Student: How does a binder grip a greasy helical patch bordered by acidic side chains? That is the problem posed by this Streptomyces acyl carrier protein.

Target: MLPTEQALEPDDSLPRLGLDSMGTVGLLVELEETFAVTIPDEDLTAATFATPATLWTTLSGLVQAASN

Starting minibinder, 93 residues: SKEFKKFIINKIEKLIEKKFKDFEGDDEESIVEQMNKVVDELTKENFSEEEKEFFKSEVKKFVKFFLKTFGFDKKLLLRYFKKFLILLTIFLN

Modelled complex:
Amino acid sequence: MLPTEQALEPDDSLPRLGLDSMGTVGLLVELEETFAVTIPDEDLTAATFATPATLWTTLSGLVQAASN
Amino acid sequence: SKEFKKFIINKIEKLIEKKFKDFEGDDEESIVEQMNKVVDELTKENFSEEEKEFFKSEVKKFVKFFLKTFGFDKKLLLRYFKKFLILLTIFLN
């Protein structure tokens, strides 16, 4: 699954909604460009990409670190 | 499992460096062929033939996506290829 106009809830399971490895790398590209961050290899985990909420937790931490 | 993930990440990094050190191709077919050599080494011990073929199919999709999105940029290609292989191991296991 790639990002779409579907309404997402914070606790929706992204894999259950169809997110696979190819969709995830596409999403990664969009997020890294949009937020001007680099997601570390160690954060590429099932937990990070489990839901929009867990993904945002990782992203927000990176965005805050980059803005200092 | 944390030790296994760290091992896999390091192995992926080393394999990519080794196989692409002297690589000069810039077209989809030559890139896929070289990436399949990385997949072959990565999957030779603990993966089924079905899993190996899945990885190769996904590599072809990734290369097509990357070249359409960014054109050819070897440094950027290999950075995202590494991340893609890490993600493949997550979704397979």

Tutor: It has to bury the nonpolar surface while accommodating the charges. All structures and binding effects here are computed, not measured. Each trial changes the binder's best version so far, the reference.

Student: True or false: changing tyrosine 80 to lysine, lysine 82 to asparagine and lysine 83 to leucine barely affects predicted binding.

Tutor: False; predicted binding deteriorates sharply, with no reliable pose. In the reference, Tyr80 covers the target's Leu28 and Val29 and hydrogen-bonds to its Glu32, while both lysines pair with its Asp41. Losing those salt bridges may contribute.

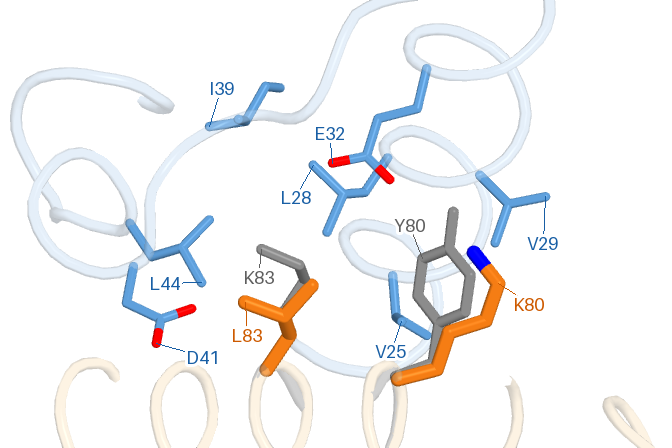
Lysine 83 to leucine and tyrosine 80 to lysine, overlaid on the reference pose near target Leu28, Glu32 and Asp41, with old side chains gray, new orange and target blue. In every panel, a dashed line is a polar contact in that particular model; the text goes by what most predictions agree on, which may be fewer bonds.

Student: Is a variant with glutamate 13 to tyrosine, tyrosine 80 to methionine and leucine 88 to isoleucine predicted to be worse at binding?

Tutor: Yes, far worse in the prediction, with no dependable placement. Methionine is greasy but cannot replace Tyr80's hydroxyl. Any relief from removing Glu13's charge near the target's Asp41 appears insufficient.

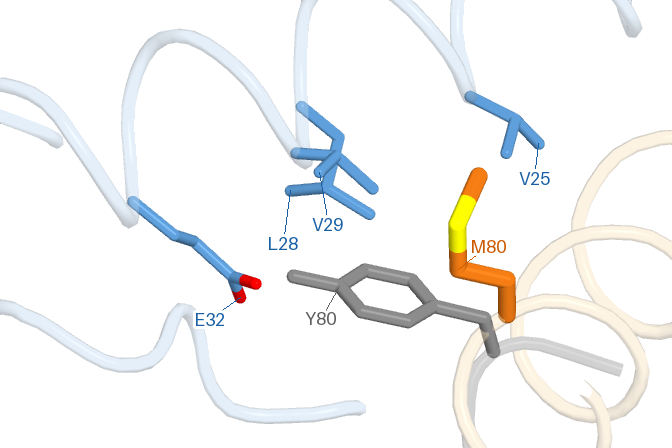
Tyrosine 80 to methionine, near target Leu28, Val29 and Glu32.

Student: Would lysine 5 to asparagine, phenylalanine 62 to valine, tyrosine 80 to valine and phenylalanine 84 to isoleucine be expected to raise or lower binding?

Tutor: They are predicted to lower it greatly, and the pose is uncertain. Three rings that cover the target's helix around Val25 and Val29 become smaller, branched groups, which may leave gaps.

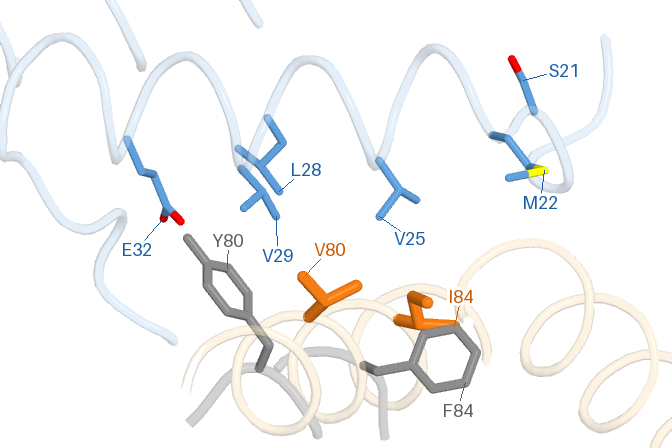
Tyrosine 80 to valine and phenylalanine 84 to isoleucine, near target Met22, Val25 and Val29.

Student: With lysine 5 to arginine, glutamate 58 to leucine, phenylalanine 70 to alanine and tyrosine 80 to arginine, is the modelled complex more or less stable?

Tutor: Much less stable, as modelled, with no trustworthy pose. Arginine might suit an acidic neighbor, but two rings covering the target's Val29 disappear.

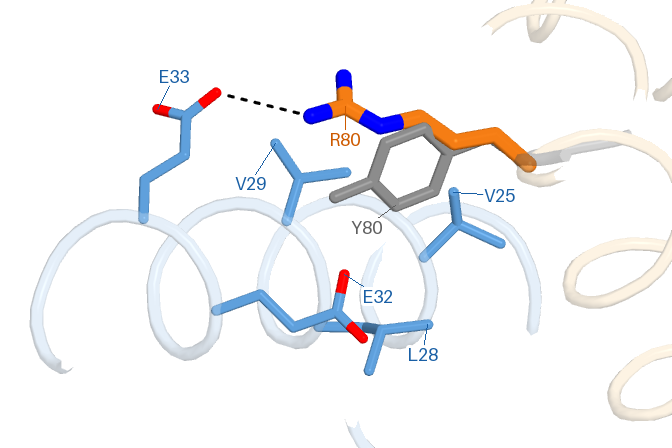
Tyrosine 80 to arginine, near target Val29, Glu32 and Glu33.

Student: Is it deleterious to change lysine 5 to glutamate, tyrosine 80 to phenylalanine, lysine 82 to phenylalanine and phenylalanine 91 to tyrosine?

Tutor: Yes, predicted to be severely so, and no convincing pose emerges. Position 80 keeps its ring but loses its hydroxyl, and two positive charges vanish opposite an acidic surface. Either could matter.

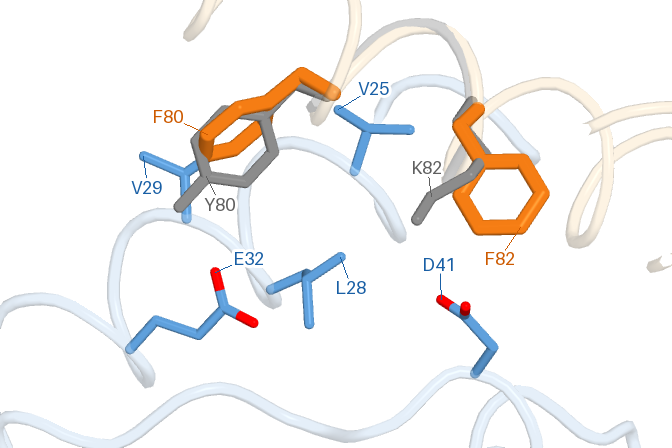
Tyrosine 80 and lysine 82 each to phenylalanine, near target Glu32 and Asp41.

Student: True or false: glutamate 58 to glutamine, threonine 69 to arginine and arginine 79 to lysine change computed binding very little.

Tutor: False; predicted binding improves. Positions 69 and 79 previously lack steady contacts. Now Arg69 forms salt bridges with the target's Glu30 and Glu33, and Lys79 with its Glu32. These plausibly outweigh Lys5's lost hydrogen bond to the target's Leu44 backbone. All three changes enter the reference.

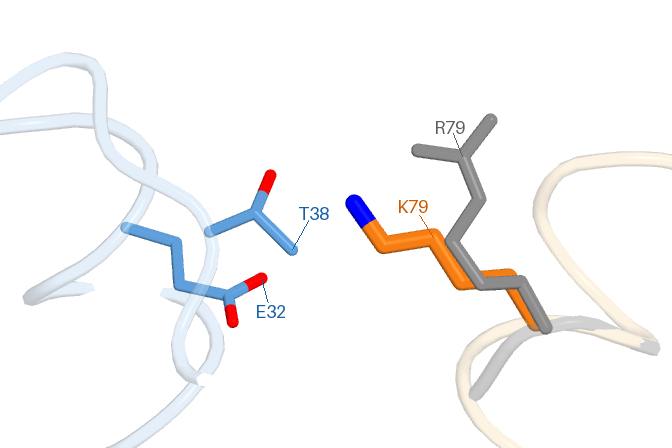
Arginine 79 to lysine, near target Glu32 and Thr38.

Student: Is the lysine 5 to leucine variant expected to be worse at binding?

Tutor: No, it's predicted to be better, and it becomes the reference. Lys5 rests against the target's Thr45; Leu5 lies against its Glu42 instead. Leucine may pack well against glutamate's carbon stem, though the contacts don't settle the reason.

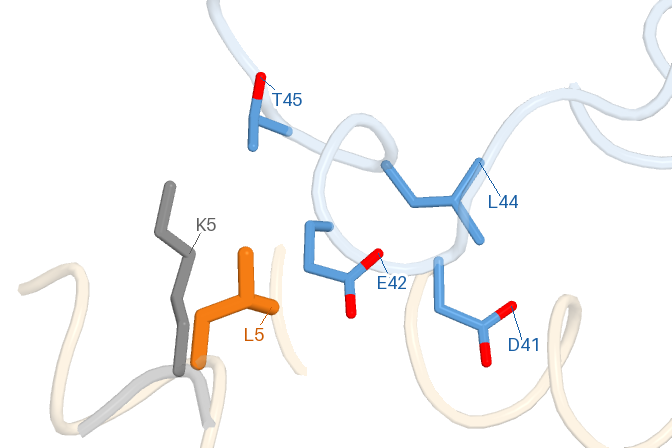
Lysine 5 to leucine, near target Glu42 and Thr45.

Student: Would phenylalanine 62 to valine, phenylalanine 65 to leucine, leucine 87 to valine and phenylalanine 91 to tyrosine be expected to raise or lower binding?

Tutor: Neither; predicted binding stays about the same, so the reference stands. Positions 62 and 87 release the target's Val25, and 65 and 91 retain only glancing contacts. The binder's Phe66 now reaches Val25, perhaps compensating.

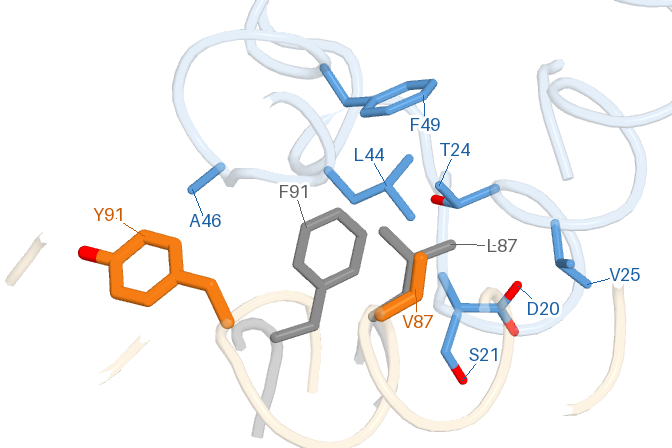
Leucine 87 to valine and phenylalanine 91 to tyrosine, near target Ser21, Thr24 and Ala46.

Student: With leucine 5 to histidine, tyrosine 80 to leucine, lysine 83 to isoleucine and isoleucine 86 to lysine, is the modelled complex more or less stable?

Tutor: Far less stable, by prediction, with no credible pose. Lys83 normally lays its stem on the target's Leu28 and Leu44 while its tip binds Asp41 and the Ile39 backbone. Isoleucine cannot make those polar bonds, and Tyr80's hydroxyl is gone too.

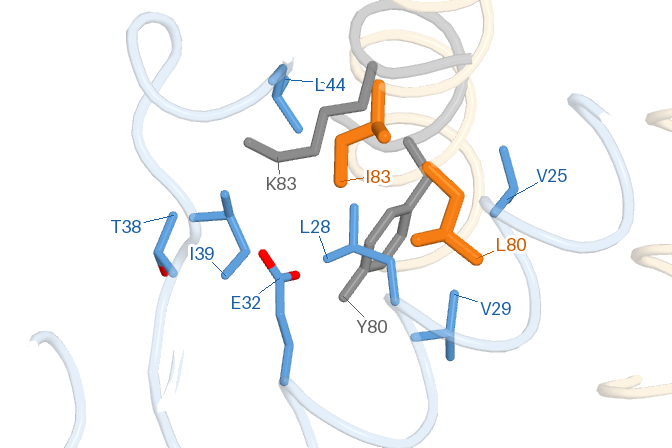
Lysine 83 to isoleucine and tyrosine 80 to leucine, near target Leu28, Glu32 and Ile39.

Student: Is it deleterious to change glutamate 3 to lysine, phenylalanine 7 to serine, phenylalanine 54 to tyrosine and lysine 61 to glutamate?

Tutor: No, it is predicted to be advantageous, and all four are kept. The contacts don't explain why: the first three positions have no steady target contact before or after, and Glu61 only grazes the target's Met22, where Lys61 packs.

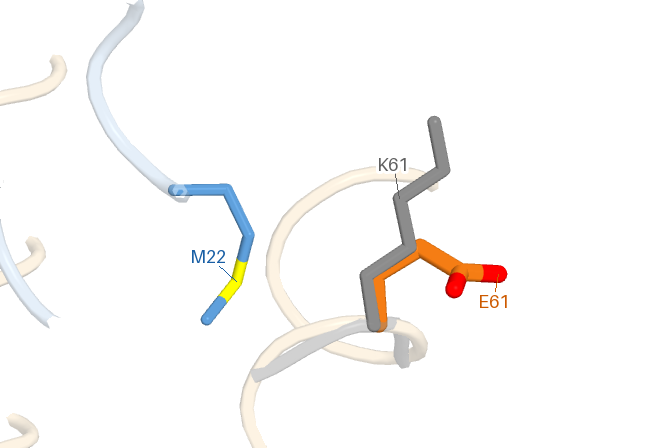
Lysine 61 to glutamate, near target Met22.

Student: True or false: glutamine 58 to glutamate, glutamate 61 to alanine, arginine 69 to threonine and phenylalanine 84 to leucine leave predicted binding much the same.

Tutor: False; computed binding deteriorates badly. Arg69's salt bridges disappear, and Leu84 misses the target's Met22. Glu58 gains a hydrogen bond to that residue's backbone but sits near the target's Asp20, where repulsion is plausible.

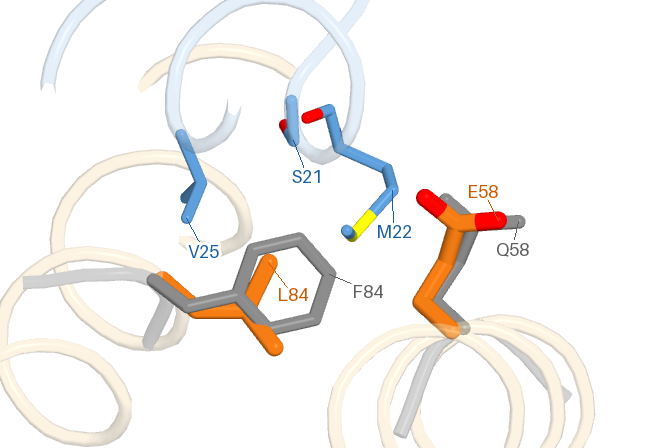
Phenylalanine 84 to leucine and glutamine 58 to glutamate, near target Ser21, Met22 and Val25.

Student: Is a variant with glutamate 61 to aspartate, lysine 79 to valine and isoleucine 90 to methionine expected to be worse at binding?

Tutor: Yes, predicted to be worse. Valine cannot pair with the target's Glu32, although the binder's Lys83 picks it up. Met90 gives up packing on the target's Thr45 and merely brushes its Leu44, suggesting a looser fit.

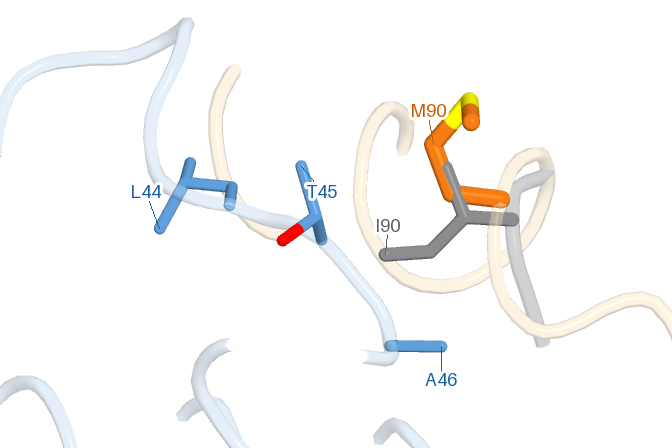
Isoleucine 90 to methionine, near target Leu44, Thr45 and Ala46.

Student: Would arginine 69 to isoleucine, phenylalanine 70 to leucine and phenylalanine 84 to leucine be expected to raise or lower binding?

Tutor: They are predicted to lower it a great deal. The bridges to the target's Glu30 and Glu33 go, Leu70 scarcely reaches its Val29, and Leu84 again misses its Met22. Since Arg69 and Phe84 are again lost together, their contributions cannot be separated.

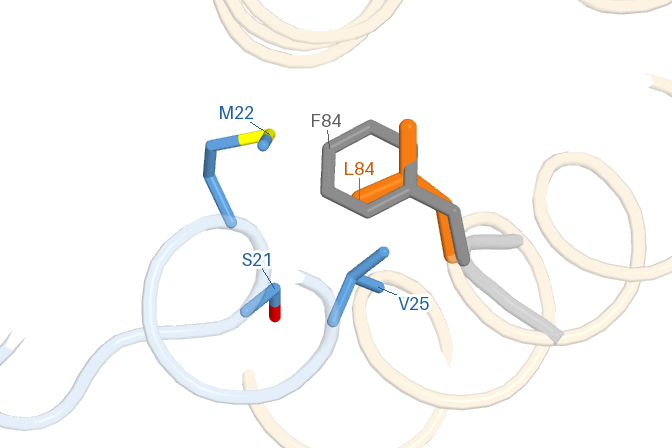
Phenylalanine 84 to leucine, near target Ser21, Met22 and Val25.

Student: With just leucine 88 to isoleucine, is the modelled complex more or less stable?

Tutor: Less stable, as computed. Both side chains contact the target's Ser21, but the neighboring Leu87 loses its backbone hydrogen bond to that serine. Branching close to the backbone may disturb the helix's fit.

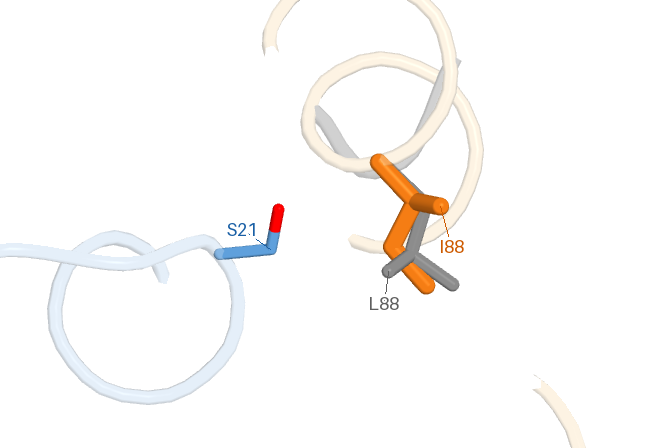
Leucine 88 to isoleucine, near target Ser21.

Student: Is it deleterious to change glutamate 61 to lysine, leucine 77 to phenylalanine, lysine 79 to arginine and phenylalanine 91 to leucine?

Tutor: Yes, deleterious in the prediction. Arg79 keeps the bridge to the target's Glu32 and Lys61 packs on its Met22, but position 91 trades the target's Asp20, Ser21 and Thr24 for Ala46. That could contribute, although Tyr91 also loses contacts in an earlier, neutral combination.

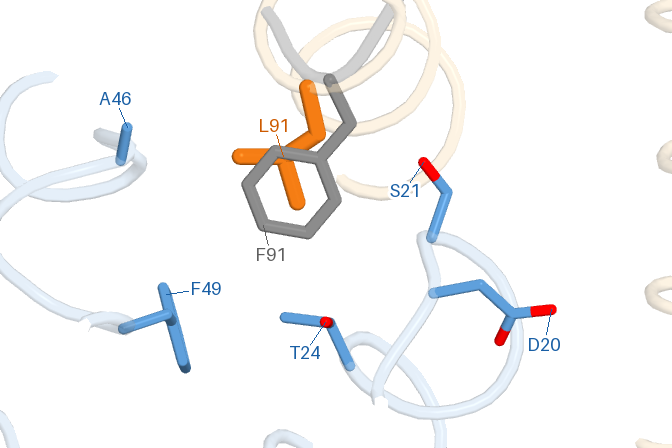
Phenylalanine 91 to leucine, near target Asp20, Ser21, Thr24 and Ala46.

Student: True or false: phenylalanine 62 to tryptophan, arginine 69 to glutamine, tyrosine 80 to phenylalanine and phenylalanine 84 to tyrosine hardly alter computed binding.

Tutor: False; predicted binding falls steeply, with no reliable pose. Bulkier rings may crowd the target's Met22 and Val25, while Arg69's charge and Tyr80's hydroxyl are both lost.

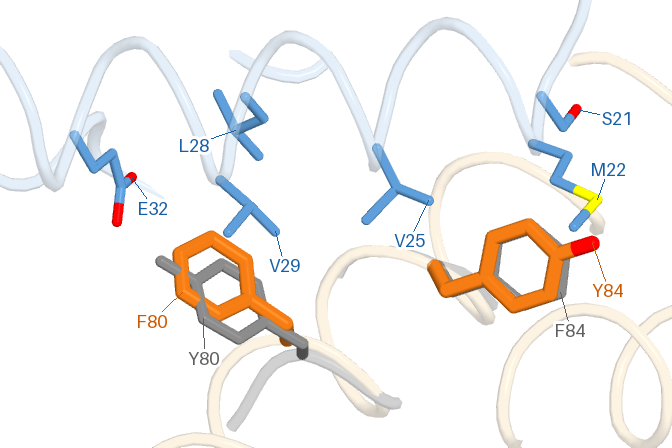
Tyrosine 80 to phenylalanine and phenylalanine 84 to tyrosine, near target Met22, Val25 and Glu32.

Student: Is a variant with lysine 82 to threonine, isoleucine 86 to leucine and leucine 88 to glycine expected to be worse at binding?

Tutor: Yes, predicted to be much worse. Leu86 keeps its contacts, but Thr82 forfeits the bridge to the target's Asp41. Gly88 hardly reaches the target's Ser21 and may loosen the helix; Leu87's hydrogen bond disappears again.

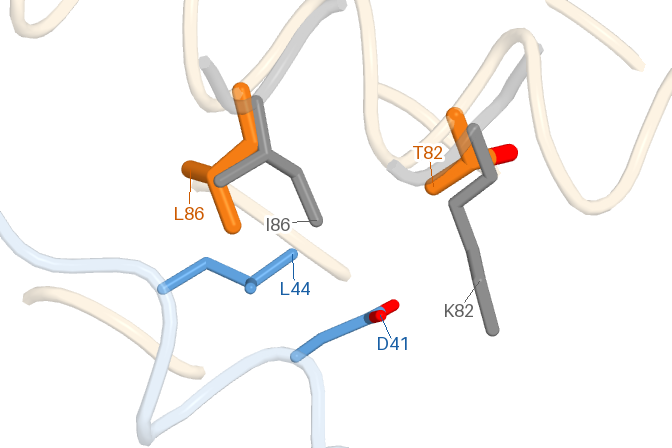
Isoleucine 86 to leucine and lysine 82 to threonine, near target Asp41 and Leu44.

Student: Which design is best overall?

Tutor: The one carrying Lys3, Leu5, Ser7, Tyr54, Gln58, Glu61, Arg69 and Lys79. It is predicted to bind far better than the start, with a confidently modelled interface.

Final sequence: SKKFLKSIINKIEKLIEKKFKDFEGDDEESIVEQMNKVVDELTKENFSEEEKEYFKSQVKEFVKFFLKRFGFDKKLLLKYFKKFLILLTIFLN

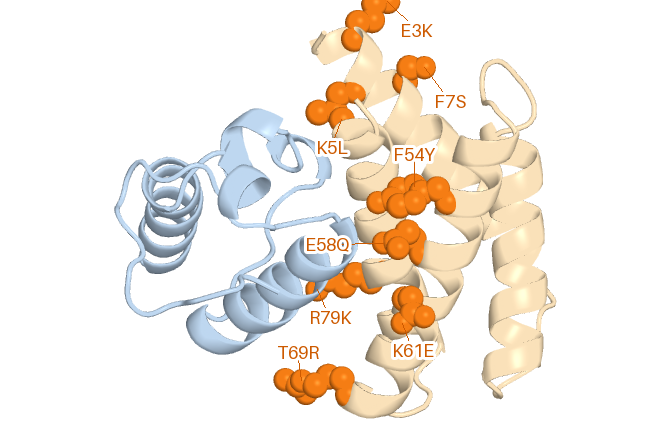
The final complex, target pale blue and binder pale orange, with side chains that differ from the start as orange spheres.

Student: So what does this target want?

Tutor: The predictions favor a nonpolar center edged with positive charge. In the center, the binder's Phe84 covers the target's Met22 and Val25, while Phe70 and Tyr80 cover its Val29. Tyr80 also hydrogen-bonds to the target's Glu32, and every variant replacing it loses a reliable pose, though none changes it alone.

At the edge, the predictions favor Arg69 facing the target's Glu30 and Glu33, Lys79 facing its Glu32, and Lys82 and Lys83 facing its Asp41. Single changes support leucine at binder positions 5 and 88, while 62, 65, 87 and 91 tolerate at least one set of substitutions. The predictions argue against stripping those positive charges, replacing the rings at 80 and 84, or putting isoleucine or glycine at 88.